Researcher: The target is the tellurite resistance protein TerB from Cytophagales, possibly a single domain of it. The site is a mostly helical surface that includes a short loop, and the binder is a nanobody.

Target sequence: MDSTTKKALLLLKSLIFHYHGLDEEEREMLEKTADSIQAKDEMEWANNFIAEDYLSAFKRSRQFLSKVFIRMNESDRVKYLMEVWEETHKKGYVTEMETTAILTLSKDWQVEKKFLERVKD

Starting nanobody: QVQLVETGGGLVQPGGSLRLSCAASGFSLIILGTGWARQVPGKGLEWVSYISLRGKTYYQDSVKGRFTISRDNAKSTVYLQMNSLKPEDTAVYYCATRYIDTDDVTLRISWGQGTQVTVSS

The two are predicted to dock like this:
């Protein structure tokens, strides 16, 4: 997995988890993800990307993520959205902000209908 | 749009039981979770119980052990079994559903009209 893809995967998870603040469980999930793909530098990059300006973080992240993910095939785009969806729903509840963010990304990546098909399953 | 129909309210003596039902109907929607809130006279609205997309259940501390939320997906209905009822449980109970409107891929919340539960000796 190249560094740009590592950055995108970690930014995706970090962005979604920031909507309700990083709790201990979410911080552990991010660290585990970064370790498993050997991406500690990319995790630090993602944290700095968001922290540079929290007000613009979602807009800037959408632009970066779209550039990376739109070049992937449709099934991979849906797969990564489903991974984030499932990670947020492990807690047993869905926040409005996290859900809205994921739905927005599904539109940005042009996979909203296929993503919803997977959510129904 | 989702339509929510609540049933099962009424008058019951302390220690009694009631079962509330919340039947959901509508097109072009994915239900993410359904819960119950109550409005006690002279107080604001407070959440009572919630069942998530994956079936995880949550309860306010004051009802835990006495109330049970459950779901019948075939009937699109969520139930609240209320046992060992106390006078302080007297309230108007509302069901609420968080769902995705698949036509515009947006997160929405819908509320029922409410059903009165009165616990009095």

Numbering runs sequentially along each chain, rather than by an antibody scheme. How does the nanobody sit?

Modeller: CDR2 meets the target's loop around Gly92, while CDR1 and CDR3 reach helical residues including Trp85, Leu103 and Leu116. All structures and binding effects here are computational estimates that only experiments could confirm.

Researcher: What does R54N+V105M do to the binder?

Modeller: Predicted binding is greatly reduced. Originally, Arg54 in CDR2 forms a salt bridge with target Glu86, and Val105 in CDR3 nestles among target Leu103, Lys107, Glu112 and Leu116. Asparagine removes the charge and methionine adds length. The variant has no reliable pose, and either substitution could be responsible.

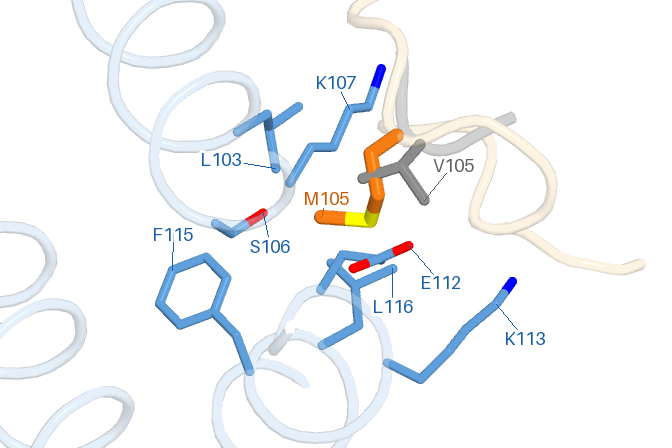
V105M overlaid on the starting pose near target Leu103, Lys107 and Leu116, with the old side chain gray, the new one orange and target residues blue. Each close-up shows one of several predicted models, with close polar atoms joined by dashes; the text follows the consensus of the predictions, so the two can differ.

Researcher: And V105L alone?

Modeller: It scores far below the starting design, with no dependable placement. Leucine is hydrophobic like valine, but longer. It may crowd the site and disturb the hydrogen bond between this position's backbone and target Lys107.

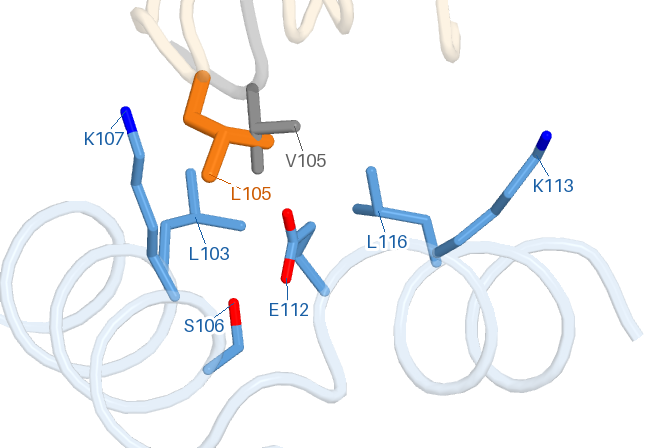
V105L beside target Leu103, Lys107, Glu112 and Leu116.

Researcher: What about I30V+L32A in CDR1?

Modeller: This variant is expected to be a much weaker binder. Ile30 lies against target Leu116 and Lys120, and Leu32 against target Trp85. Both substitutions remove hydrophobic surface, which may explain why the pose becomes uncertain, though their effects cannot be separated.

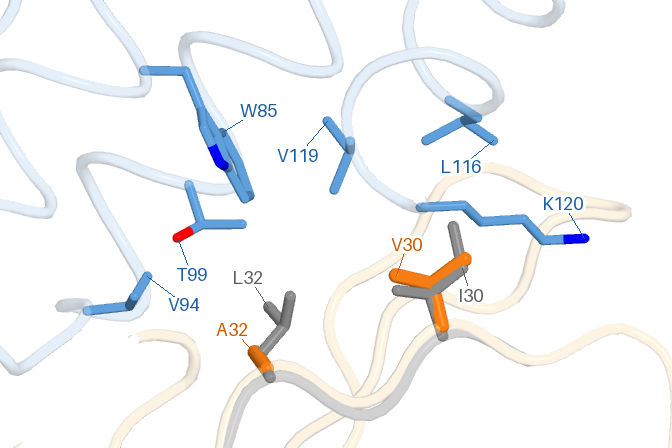
I30V+L32A overlaid on the starting pose near target Trp85, Leu116 and Lys120.

Researcher: How does R54S fare?

Modeller: Predicted binding is far weaker, and no convincing pose emerges. Serine is short and neutral, so it cannot replace arginine's salt bridge to target Glu86. The starting design seems to depend on arginine's charge or reach.

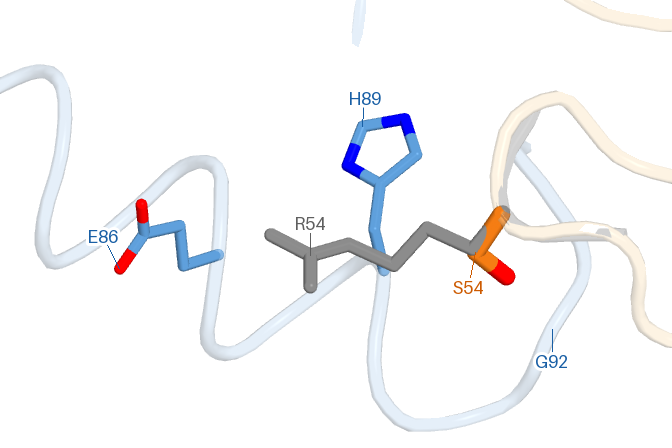
R54S overlaid on the starting pose near target Glu86, His89 and Gly92.

Researcher: And R54G+V105I?

Modeller: The pair scores far below the start, without a settled pose. Glycine removes the side chain that pairs with target Glu86, while isoleucine keeps valine's branching but adds a carbon near target Leu103. Either might be harmful.

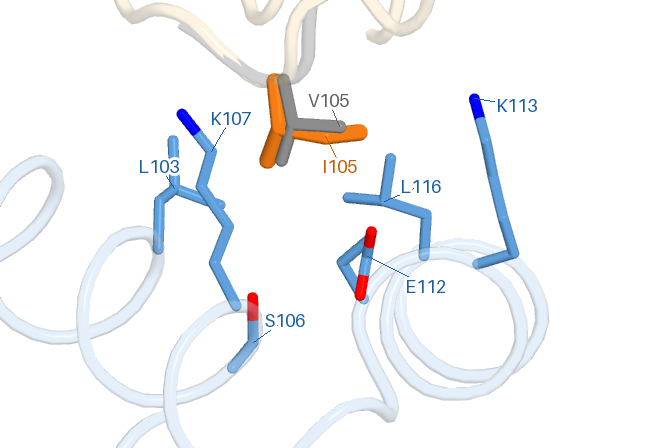
V105I overlaid on the starting pose near target Leu103, Lys107 and Leu116.

Researcher: What happens with K56I in CDR2?

Modeller: Predicted binding is improved, and this variant becomes the current lead. Lys56 touches target Gly92, whereas isoleucine makes no consistent contact, so contacts do not explain the gain. Removing a positive charge near target Lys90 and Lys91 may ease repulsion.

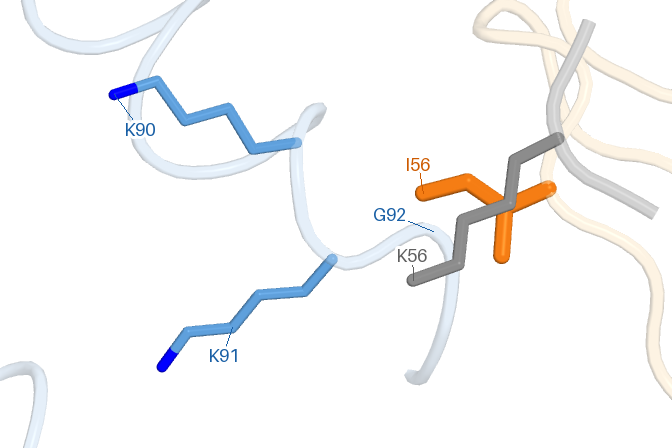
K56I beside target Lys90, Lys91 and Gly92.

Researcher: With that carried forward, what does I30T+L107I do?

Modeller: Predicted binding falls sharply, and the placement is unreliable. Threonine puts a smaller, polar side chain where Ile30 meets target Leu116 and Lys120. In CDR3, isoleucine changes the shape that binder Leu107 presents to target Glu96 and Thr99. Neither effect is isolated here.

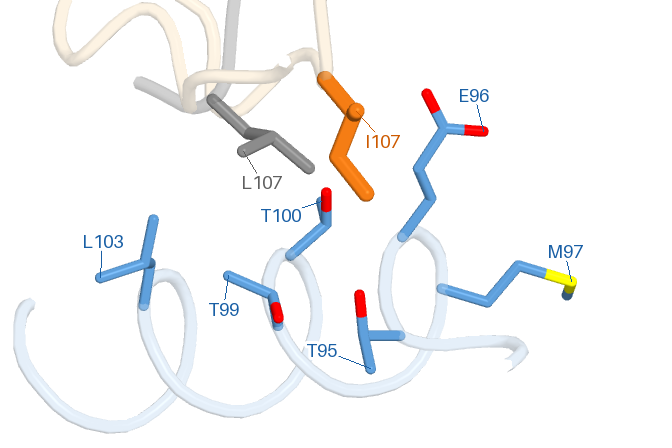
L107I overlaid on the lead's pose near target Glu96, Thr99 and Leu103.

Researcher: How about V105E?

Modeller: It scores far below the current lead, with no trustworthy pose. Glutamate could in principle pair with target Lys107, but it also brings a larger, charged group toward target Leu103, Leu116 and the like-charged Glu112, probably a poor fit.

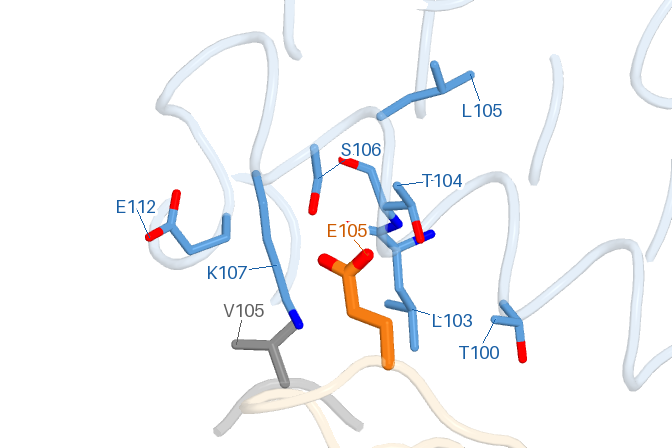
V105E overlaid on the lead's pose near target Leu103, Lys107 and Glu112.

Researcher: And V105L, now with Ile56 present?

Modeller: Predicted binding is again much weaker, and the pose is unresolved. Every replacement for Val105 is larger than valine, which suggests limited room between target Leu103 and Leu116.

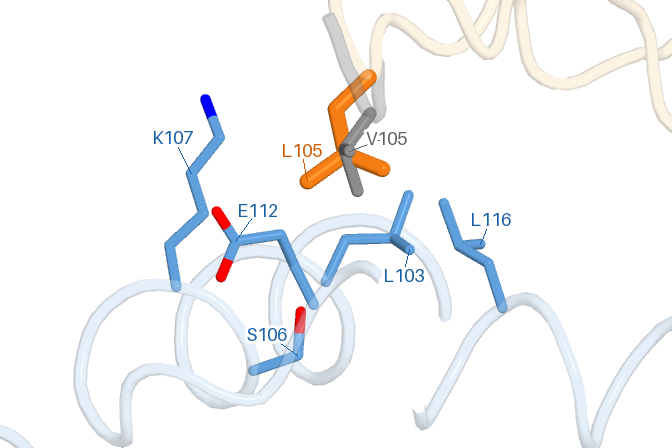
V105L near target Leu103, Ser106, Lys107 and Leu116.

Researcher: What does L29F+R108K give?

Modeller: The variant scores above the current lead and replaces it. Position 29 in CDR1 becomes aromatic, while position 108 in CDR3 stays positive. Neither holds a lasting target contact before or after, so the gain is unexplained, though an effect on loop shape is possible.

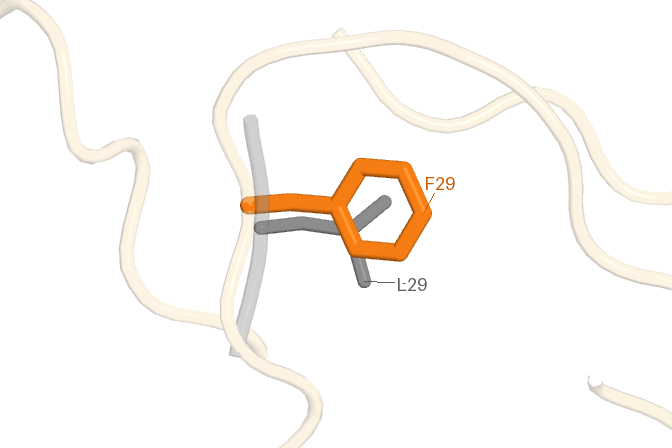
L29F, with no target residue close enough to be drawn.

Researcher: What about S52N+I100Y?

Modeller: A much weaker binder is expected, with no credible pose. Ser52 in CDR2 sits against target Gly92, and Ile100 in CDR3 against target Leu103 and Leu116. Tyrosine's ring may suit those leucines poorly, but the asparagine could also contribute.

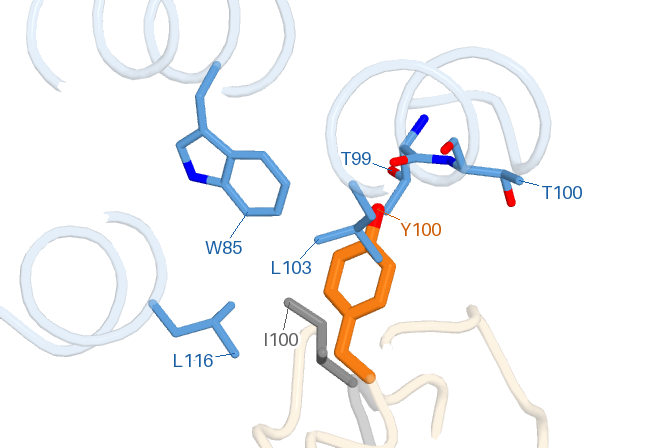
I100Y overlaid on the lead's pose near target Trp85, Leu103 and Leu116.

Researcher: And S52I?

Modeller: Predicted binding is essentially unchanged, so the current lead stays. Isoleucine touches target Gly92 just as serine does. The position apparently accepts this larger hydrophobic group without benefiting from it.

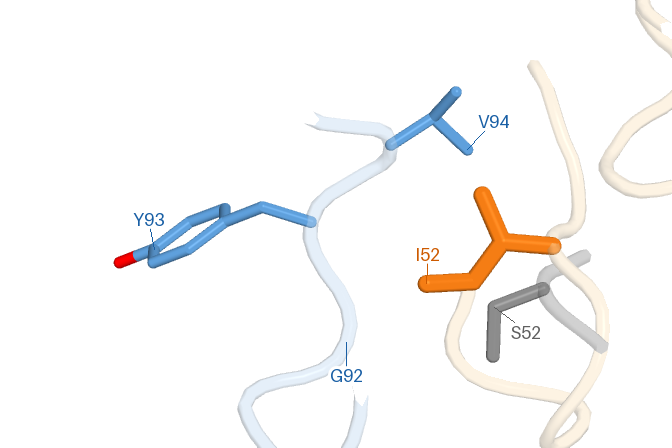
S52I beside target Gly92, Tyr93 and Val94.

Researcher: How does L107I do by itself?

Modeller: Predicted binding is greatly reduced, and the nanobody cannot be placed with confidence. Isoleucine matches leucine in size but branches nearer the backbone, so the fit against target Glu96 and Thr99 probably depends on shape.

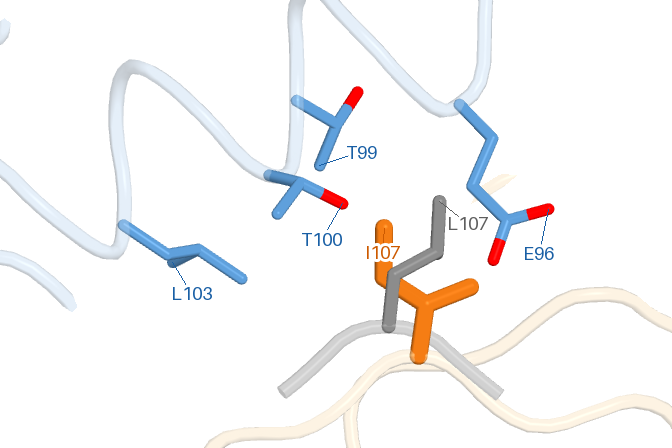
L107I beside target Glu96, Thr99, Thr100 and Leu103.

Researcher: What happens with I56Q+I100Q?

Modeller: It scores far below the current lead, and its pose is uncertain. In that lead, Ile56 now touches target Gly92, while Ile100 covers target Leu103 and Leu116. A polar amide against those leucines is a plausible cost, but position 56 may share the blame.

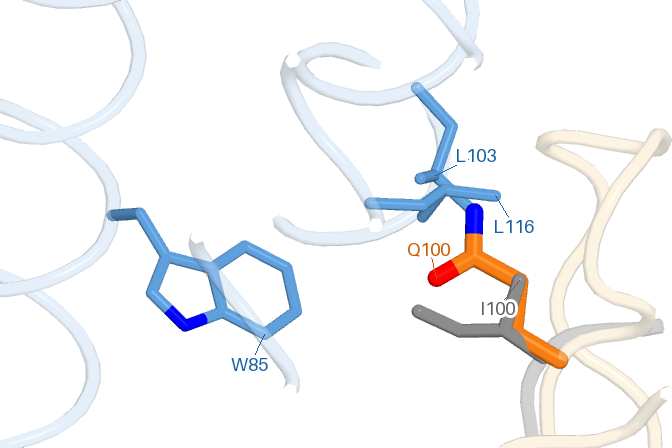
I100Q overlaid on the lead's pose near target Trp85, Leu103 and Leu116.

Researcher: And L53M+I109E?

Modeller: Predicted binding is much stronger, making this the current lead. Leu53 in CDR2 only grazes target Trp85, whereas the longer, flexible methionine rests against target Val119 and Lys120. Binder Tyr50 also gains a hydrogen bond to the backbone of target Gly92. Position 109 in CDR3 has no persistent target contact either way. The new packing plausibly helps, but neither substitution can take sole credit.

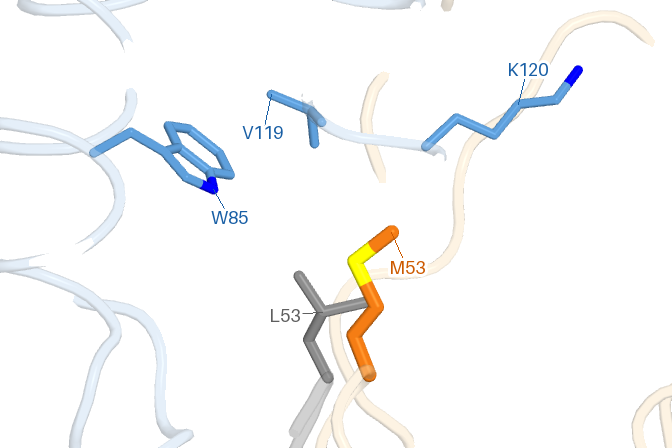
L53M near target Trp85, Val119 and Lys120.

Researcher: What does T102A in CDR3 do?

Modeller: Predicted binding is reduced. Thr102 leans on target Leu116, and alanine gives that up, although its backbone hydrogen-bonds to target Lys113. Binder Tyr50 loses its bond to target Gly92, and binder Met53 its contact with target Val119, suggesting a shift across the interface.

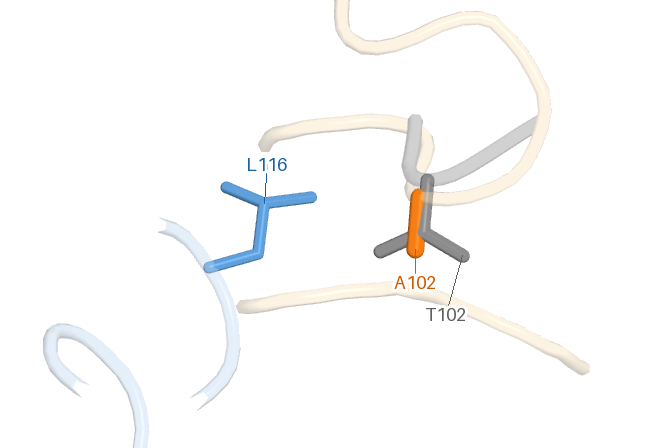
T102A beside target Leu116.

Researcher: How about S52T?

Modeller: This scores below the current lead. Threonine keeps serine's contact with target Gly92, but binder Tyr50's hydrogen bond to that glycine disappears, which may account for the drop. Bulk alone is an unlikely cause, since isoleucine is tolerated in the earlier lead, which lacks that bond.

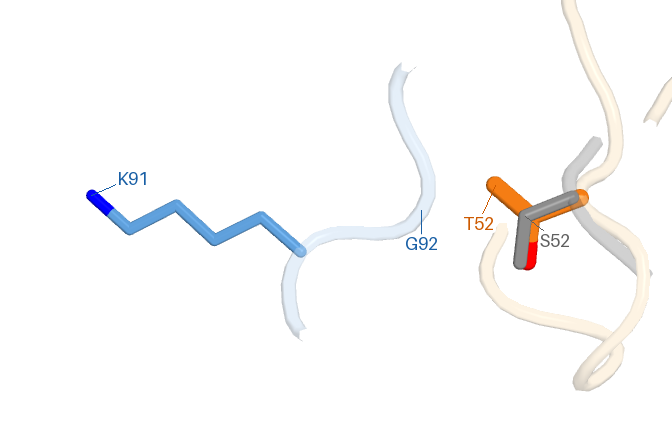
S52T beside target Lys91 and Gly92.

Researcher: And I100A+L107R?

Modeller: Predicted binding is far weaker, with no well-defined pose. Alanine removes most of the side chain covering target Leu103 and Leu116. Arginine puts a long, charged group where binder Leu107 meets target Val94, Glu96 and Thr99. Any attraction to Glu96 seems insufficient to rescue the pair.

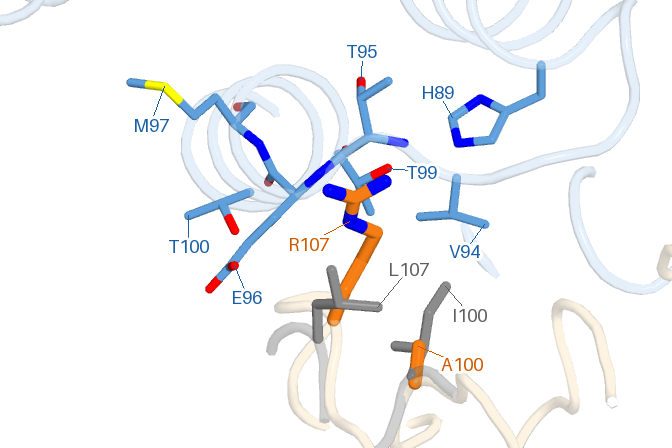
L107R+I100A overlaid on the lead's pose near target Val94, Glu96 and Thr99.

Researcher: Which design is best overall?

Modeller: The one carrying L29F+L53M+K56I+R108K+I109E. Its predicted binding is far stronger than the start's, and its interface is modelled with confidence.

Final nanobody: QVQLVETGGGLVQPGGSLRLSCAASGFSFIILGTGWARQVPGKGLEWVSYISMRGITYYQDSVKGRFTISRDNAKSTVYLQMNSLKPEDTAVYYCATRYIDTDDVTLKESWGQGTQVTVSS

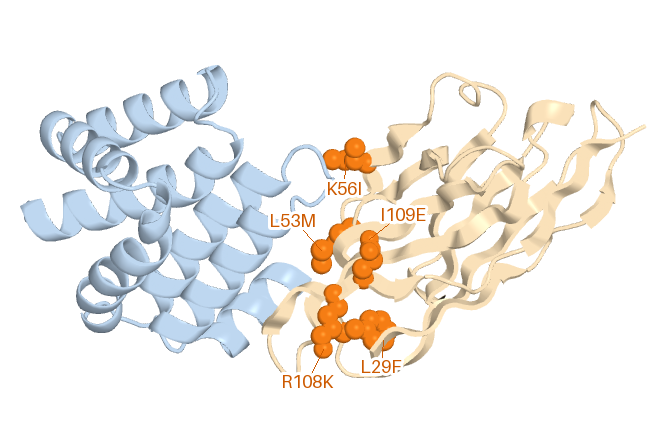
The final complex, with the target pale blue, the binder pale orange and side chains that differ from the start as orange spheres.

Researcher: So what does this target want from a binder?

Modeller: The predictions favor closely fitted, mostly hydrophobic side chains on its helices. In CDR3, that means compact Val105 and aliphatic Ile100 against target Leu103 and Leu116, Thr102 beside that same Leu116, and leucine's particular shape at binder position 107. Binder Ile30, Leu32 and Met53 extend the coverage to target Trp85, Val119 and Lys120, though their support comes only from paired substitutions.

At the target's loop, the predictions favor binder Tyr50 and Tyr58, which lie against target Tyr93 and hydrogen-bond to its neighbors' backbone. Serine suits binder position 52, and isoleucine is preferred to lysine at 56. Arg54 is worth keeping, since every variant replacing it scores much lower, although its salt bridge is absent from the final model.

The predictions argue against enlarging or charging binder position 105, moving the branch at 107, trimming 102 or putting threonine at 52. Less certainly, they also disfavor shrinking the CDR1 contacts and placing small, polar or aromatic side chains at 100.